Designing a minibinder against a nucleotidyltransferase domain-containing protein

The surface that the binder covers on this nucleotidyltransferase domain-containing protein spans a helix bearing charged and aromatic side chains, a stretch of strand, and a leucine-rich region of helix and loop. The binder, 68 residues long, lies across it with two helices.

Target sequence: MPSQLDLDFARRLGDAARQRYPAERIEIRLFGSRARGDHHEHSDLDVLVLRDGEDRDTRTALLDLGWDIAYHLELPYPASLQVMSRAHFERLLALETLYARDIQEHGVVI

Starting binder sequence: NEEIEEVEEEMEQLREQFKKRLKEIEEKYPEGSEEFEKRVEFLERFYEVNSEFLERMLEEVKEKLKKQ

This is the structural model for those sequences.
């Protein structure tokens, strides 16, 4: 259901992130309407970057990587990039947030 | 609440990152140039979408905590 461009973005982000932070266990998941298959042409691309660390500097660097890749690819719709630790994701799951449940139930691991 | 504070910190970090990236564009490209306009428009679109996402996440976290 994700487009070829959606997958290209996610793969480039994952590759760059793992190259930059080889000791991190980086996982990329697409979520939201594009992952579920109920999106519109201009829907946002919802991307989760899961990691183990929680430091601000690495989070900022991963967001920068994603913004730069999106600019390079000239994405015609914005990417919503969520960078969080597995511990943070588990807390959102424990609260039963719709966002964490959607990611768990429908997320596409890249 | 710790989860509320986490999301609020992420929103503040996003604002700081936006300001930093905007300043870098202003320093590198002439104001009014095609490249300047393209980069600013792109940055603003991505900031808006990411900011709106965090705002909705914060609202949901607050609602879930009220039900505990």
């Amino acid at each position: 259901m994700p487009s070829q461009l959606d997958l290209d973005f996610a793969r480039r982000l994952g590759d760059a992130a793992r190259q930059r932070y080889p000791a991190e266990r980086i996982e990329i998941r697409l979520f939201g309407s594009r992952a579920r298959g109920d999106h519109h042409e201009h829907s946002d691309l919802d991307v989760l970057v899961l990691r183990d660390g929680e430091d601000r500097d690495t989070r900022t660097a991963l967001l920068d990587l994603g913004w730069d890749i999106a600019y390079h690819l000239e994405l015609p719709y914005p990417a919503s990039l969520q960078v969080m630790s597995r511990a943070h994701f588990e807390r959102l799951l424990a609260l039963e947030t719709l966002y964490a449940r959607d990611i768990q139930e429908h997320g596409v691991v890249i | 609440n710790e989860e509320i504070e986490e999301v609020e910190e992420e929103m503040e970090q996003l604002r700081e990152q936006f300001k930093k990236r905007l300043k870098e564009i202003e320093e590198k490209y002439p104001e009014g140039s095609e490249e300047f306009e393209k980069r600013v428009e792109f940055l603003e679109r991505f900031y808006e979408v990411n900011s709106e996402f965090l705002e909705r996440m914060l609202e949901e976290v607050k609602e879930k905590l009220k039900k505990q």

Every structure and outcome here is computed, and none comes from a binding experiment. Each round makes a few swaps in the parent sequence, the best design so far, and they are carried forward only if the prediction improves.

What do E9D and E16D in the binder's first helix do together with V49R in its second? Predicted binding stays about the same. Arg49 forms a salt bridge with target Asp44, where valine offered only packing. The shorter acids both let go of target Arg56, although Asp9 finds target Arg59 instead, so gains and losses may cancel.

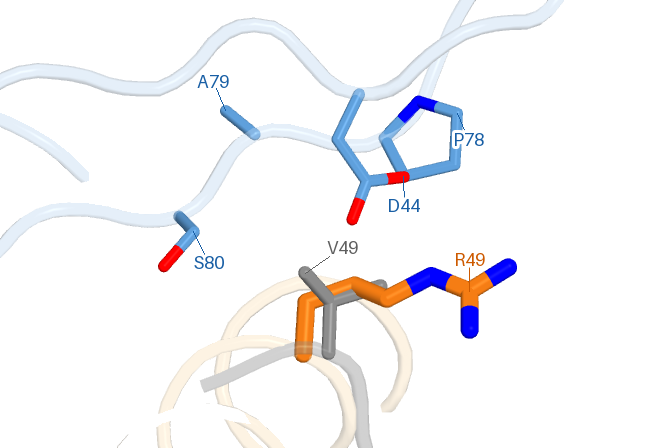
V49R near target Asp44, Pro78 and Ser80, with the old side chain gray, the new one orange and target residues blue. Only one of the repeated predictions is pictured each time, with dashes for its possible hydrogen bonds; the description keeps to bonds found in a majority of the models.

How do the charge-preserving swaps R21K, in the first helix, and E60D, in the second, fare? They leave the prediction essentially unchanged. Lys21 keeps the arginine's salt bridges to target Asp64 and Asp68. Asp60 still hydrogen-bonds to the target backbone at Leu98 and also reaches it at Tyr99, so both replacements seem able to do the old jobs.

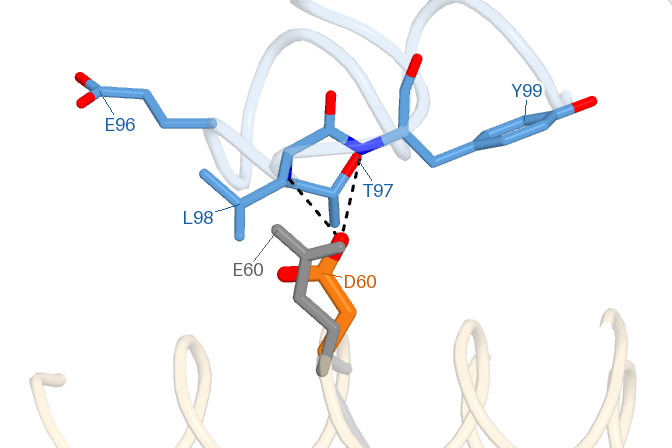
E60D beside target Thr97, Leu98 and Tyr99.

What if the second helix takes R56K and K64R? The design is predicted to bind about as well as before. Binder position 56 has no lasting contact either way. Arg64 gains a salt bridge to target Glu96 and moves its backbone hydrogen bond from that residue to Leu95, with no evident benefit.

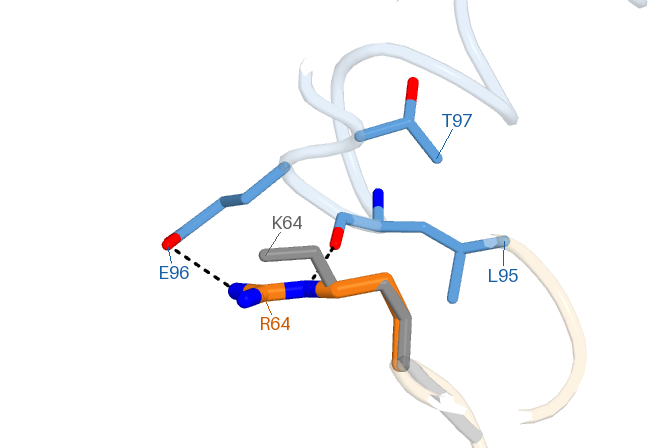
K64R beside target Leu95, Glu96 and Thr97.

What follows from E6Q in the first helix with R45Y and E60L in the second? This is a poorer predicted binder. Gln6 stays against target His88, and Tyr45 settles against target Tyr77 and Pro78. Leu60, however, cannot make the glutamate's hydrogen bond to the backbone of target Leu98. That loss is a plausible cause, though the round does not isolate it.

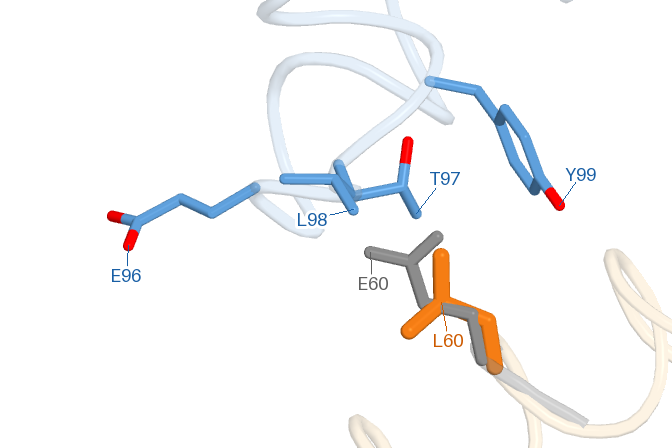
E60L with target Thr97, Leu98 and Tyr99.

How does the binder respond to Q13R in the first helix plus E35A and F53Y in the second? It is predicted to bind far worse. Gln13 hydrogen-bonds to target Arg56 and Arg59, whereas Arg13 brings a positive charge close to both. Ala35 gives up a hydrogen bond to target Tyr71, while Tyr53 keeps the phenylalanine's neighbors. Repulsion and the lost bond may act together, but their shares are unknown.

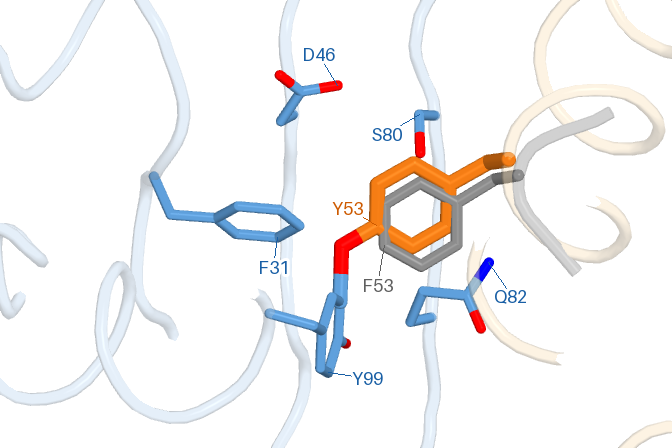
F53Y among target Phe31, Gln82 and Tyr99.

What about L43N and M57L, both in the second helix? The result is a better predicted binder and becomes the parent sequence. Asn43 stays against target Trp67, like the leucine, and adds a hydrogen bond to it. Leu57 nestles against target Leu92 and Tyr99, which methionine only grazes. A polar partner for the tryptophan and a closer nonpolar fit could each contribute.

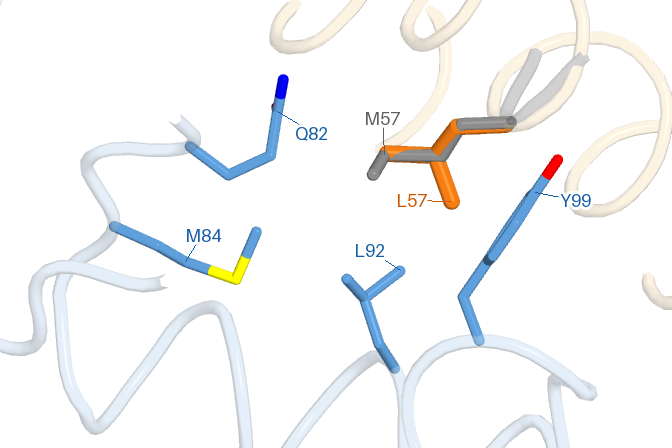
M57L among target Gln82, Met84, Leu92 and Tyr99.

With Asn43 and Leu57 in place, what do E10Q, Q13R and Q17F do to the first helix? Predicted binding hardly moves. Gln10 loses a salt bridge to target Arg59, and Arg13 again sits near target Arg56. Phe17 exchanges hydrogen bonds for packing against target Leu63, Asp64 and Trp67, while binder Glu6 takes up the bridge to Arg59. These contacts may compensate, and they show that arginine at binder position 13 can be tolerated in some settings.

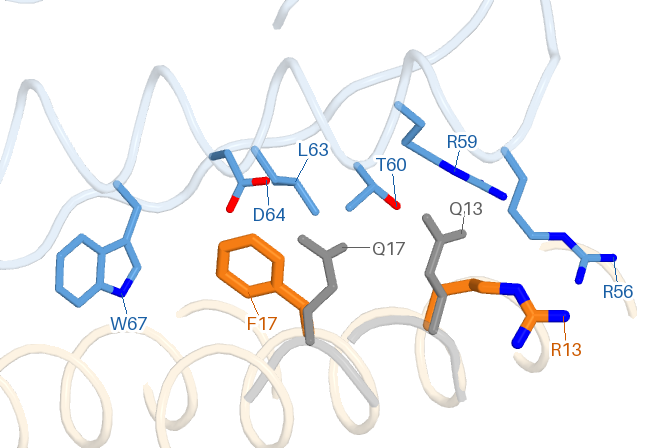
Q17F and Q13R along target Arg56, Arg59, Leu63, Asp64 and Trp67.

Do F53K and R56Q in the second helix make a difference? The design is neither a better nor a poorer predicted binder. Lys53 leaves the phenylalanine's seat among target Phe31, Gln82 and Tyr99 and forms a salt bridge with target Asp46, perhaps an even trade. Binder position 56 still has no steady partner.

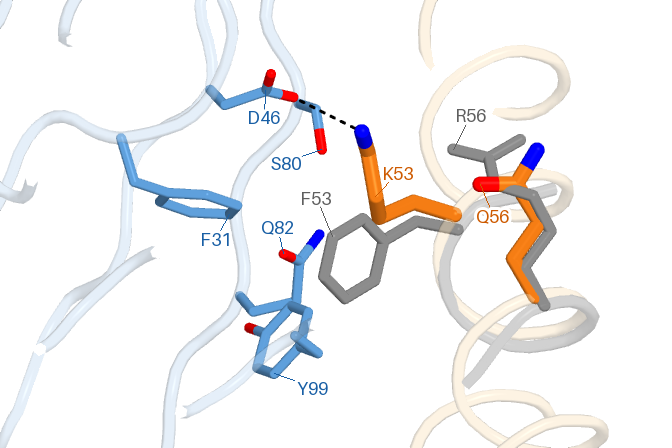
F53K and R56Q with target Phe31, Asp46, Ser80 and Tyr99.

What happens with Q13W in the first helix and F46D in the second? The variant is predicted to bind worse. Trp13 lies against target Thr60 and Leu63, abandoning the glutamine's contacts with target Arg56 and Arg59. Asp46 still meets target Trp67, but a small charged group is probably a poorer companion for that ring than phenylalanine. Either swap could be responsible.

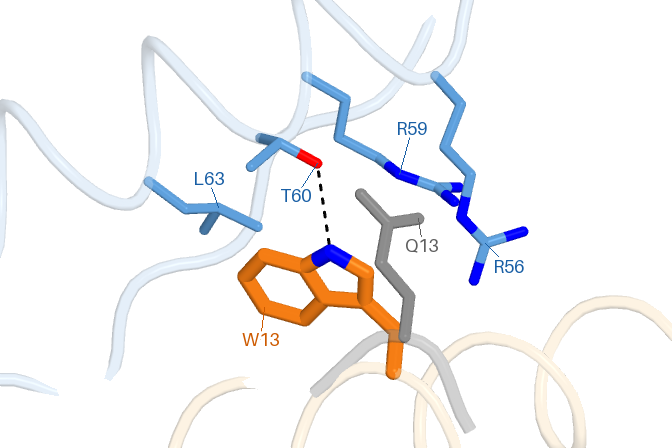
Q13W near target Arg56, Arg59, Thr60 and Leu63.

Where do the first-helix swaps E3M and L14I lead? The prediction is level with that of the parent sequence. Met3 replaces a hydrogen bond to target His88 and a salt bridge to target Arg91 with packing against Arg91 and Leu95, suggesting that those polar links are dispensable. Binder position 14 only brushes target Leu63 with either side chain.

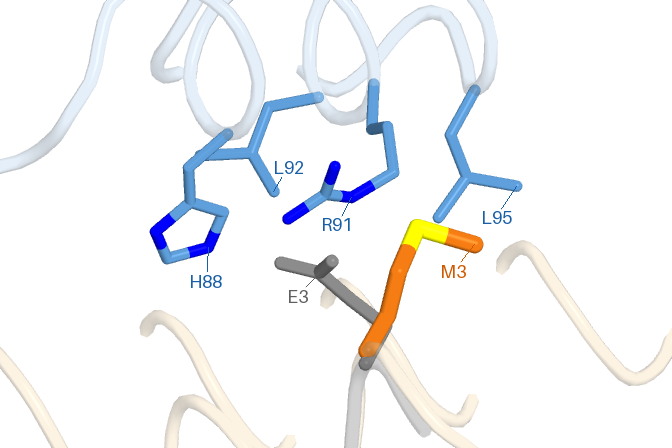
E3M beside target His88, Arg91, Leu92 and Leu95.

And if E3Y and Q13W are combined with E35L? That gives a far poorer predicted binder. Tyr3 loses the glutamate's polar links, Trp13 again leaves the target arginines, and binder Glu16 loses its salt bridge to target Arg56. Leu35 gives up only a faint contact with target Tyr71. Since methionine at binder position 3 makes similar contacts without evident harm, suspicion falls more on Trp13, without proof.

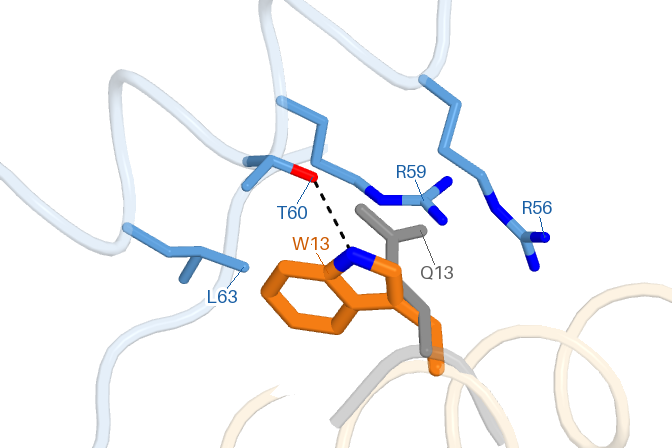
Q13W with target Arg56, Arg59, Thr60 and Leu63.

How does the second helix take Y47N, V49E and V61F? Predicted binding is much worse. Asn47 loses the tyrosine's contact with target Trp67, and the hydrogen bond from binder Asn43 to that ring disappears too. Glu49 puts negative charge near target Asp44 and Asp46. Phe61 gains contact with target Leu92 and Thr97, apparently too little to offset the likely repulsion and lost packing.

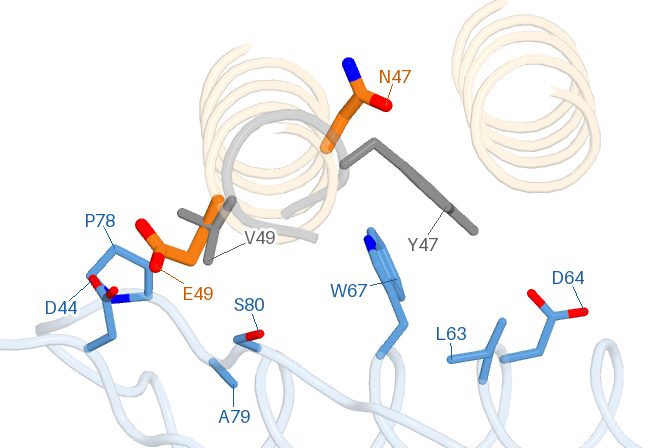
V49E and Y47N with target Asp44, Trp67 and Pro78.

What comes of F42E and L65F, also in the second helix? They make a poorer predicted binder. Phe42 covers target Trp67, Ala70 and Tyr71, but Glu42 reaches only the tyrosine, and neighboring binder Asn43 loses its hold on Trp67. Phe65 meets target Leu95 just as leucine does, so uncovering the tryptophan is the likelier explanation.

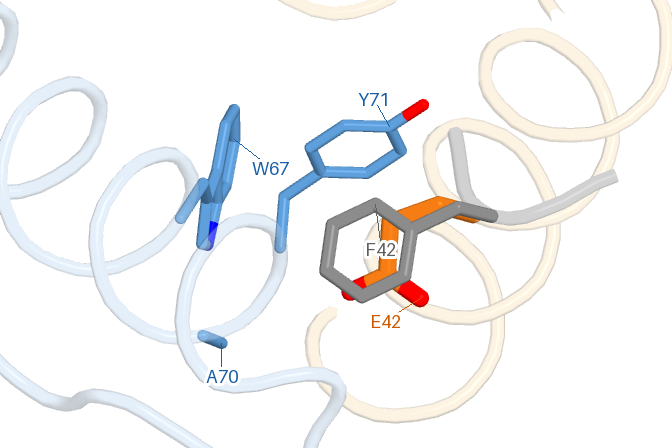
F42E beside target Trp67, Ala70 and Tyr71.

What is the effect of Q17M in the first helix with N50Y and E60F in the second? This design is predicted to bind far worse. Each swap removes hydrogen bonding: Met17 to target Thr60 and Asp64, Tyr50 to the target strand's backbone at Ala79 and Leu81, and Phe60 to the backbone of target Leu98. All the new side chains still touch the target, but packing seems a poor substitute for so much polar pairing.

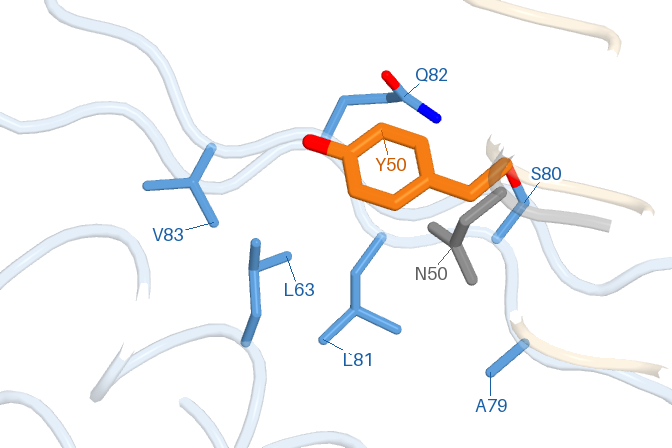
N50Y near target Leu63, Ala79, Leu81 and Gln82.

How do E3Q, E16D and E60D compare with the parent sequence? They are predicted to bind much the same. Gln3 keeps only glancing contact with target Arg91 and Leu95. Asp16 holds the salt bridge to target Arg56, and Asp60 again bonds to the backbone of target Leu98 and Tyr99, so the shorter acids appear adequate here.

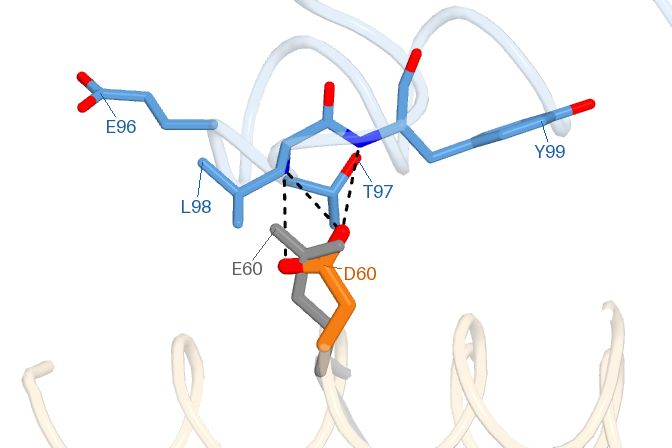
E60D next to target Thr97, Leu98 and Tyr99.

What do tyrosines bring, through L14Y and Q17Y in the first helix and L65Y near the binder's end? Predicted binding shows no real change. Tyr14 reaches target Arg59 and Leu63 and hydrogen-bonds to the backbone of Leu81. Tyr17 keeps a hydrogen bond to target Asp64, and Tyr65 stays on target Leu95. Binder Asn50 loses its bond to target Ala79, which may help cancel the gains.

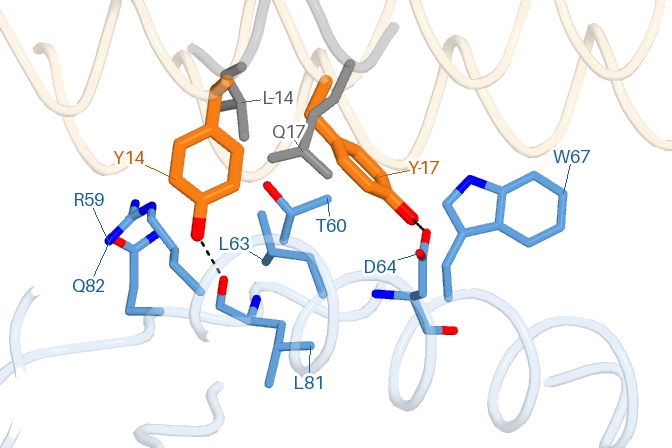
Q17Y and L14Y with target Arg59, Leu63, Asp64, Trp67 and Leu81.

What do E10L and Q13D in the first helix yield with F42H in the second? The design is predicted to bind better, and all three swaps enter the parent sequence. Asp13 forms salt bridges with target Arg56 and Arg59, matching their charge as glutamine cannot. Leu10 gives up its own bridge but rests against target Arg59 and His88. His42 keeps the phenylalanine's contacts and adds a hydrogen bond to the backbone of target Trp67. Any of these could help.

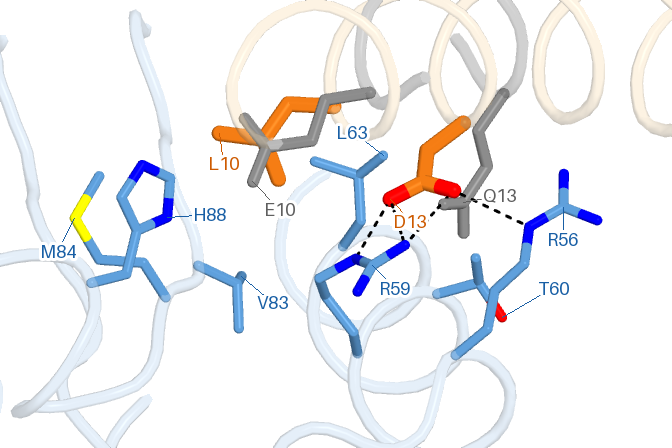
Q13D and E10L with target Arg56, Arg59, Thr60 and His88.

What if H42F restores the phenylalanine, alongside R45Q a turn further along the helix? The prediction holds about steady, and the parent sequence stays. Phe42 loses the backbone hydrogen bond but still covers target Trp67, Ala70 and Tyr71, while Gln45 sits closer to target Pro78. Unless Gln45 masks a loss, the previous round's gain probably owes more to binder positions 10 and 13 than to the histidine.

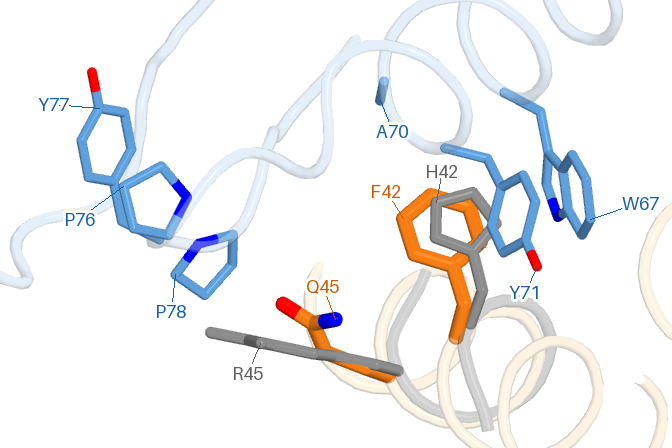
H42F and R45Q with target Trp67, Ala70, Tyr71 and Pro78.

The best design overall carries E10L, Q13D, F42H, L43N and M57L. It is a far better predicted binder than the starting design, and its interface is modelled with confidence.

Final binder sequence: NEEIEEVEELMEDLREQFKKRLKEIEEKYPEGSEEFEKRVEHNERFYEVNSEFLERLLEEVKEKLKKQ

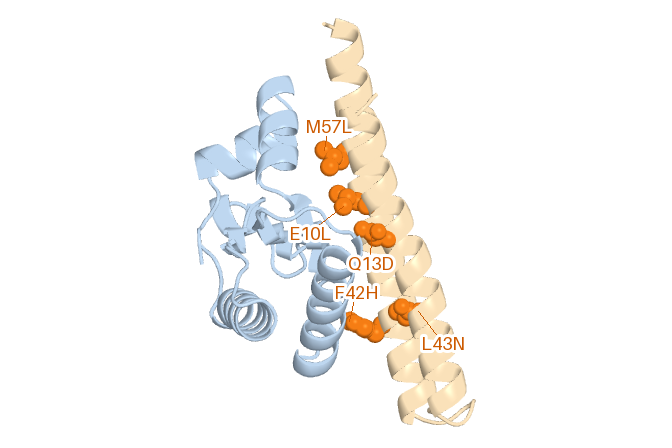
The whole final complex, with the target pale blue, the binder pale orange and side chains that differ from the start as orange spheres.

On the binder's first helix, the predictions favor matching the target's charges: aspartate at 13, accompanied by leucine at 10, facing target Arg56 and Arg59, and a basic residue at 21 facing target Asp64 and Asp68. Around target Trp67, they favor rings at binder positions 42, 46 and 47, with asparagine at 43. Further along, they favor asparagine at 50 and either acid at 60 for bonding to the target backbone, and leucine at 57 against target Tyr99. Binder positions 3, 14, 17 and 56 look more permissive, and 53 can trade its ring for lysine.

The swaps to avoid, each seen only in combination with others, are tryptophan at binder position 13, acids at 42, 46 or 49, a small polar residue at 47, and bulky or nonpolar replacements that remove the backbone hydrogen bonds made by 50 and 60.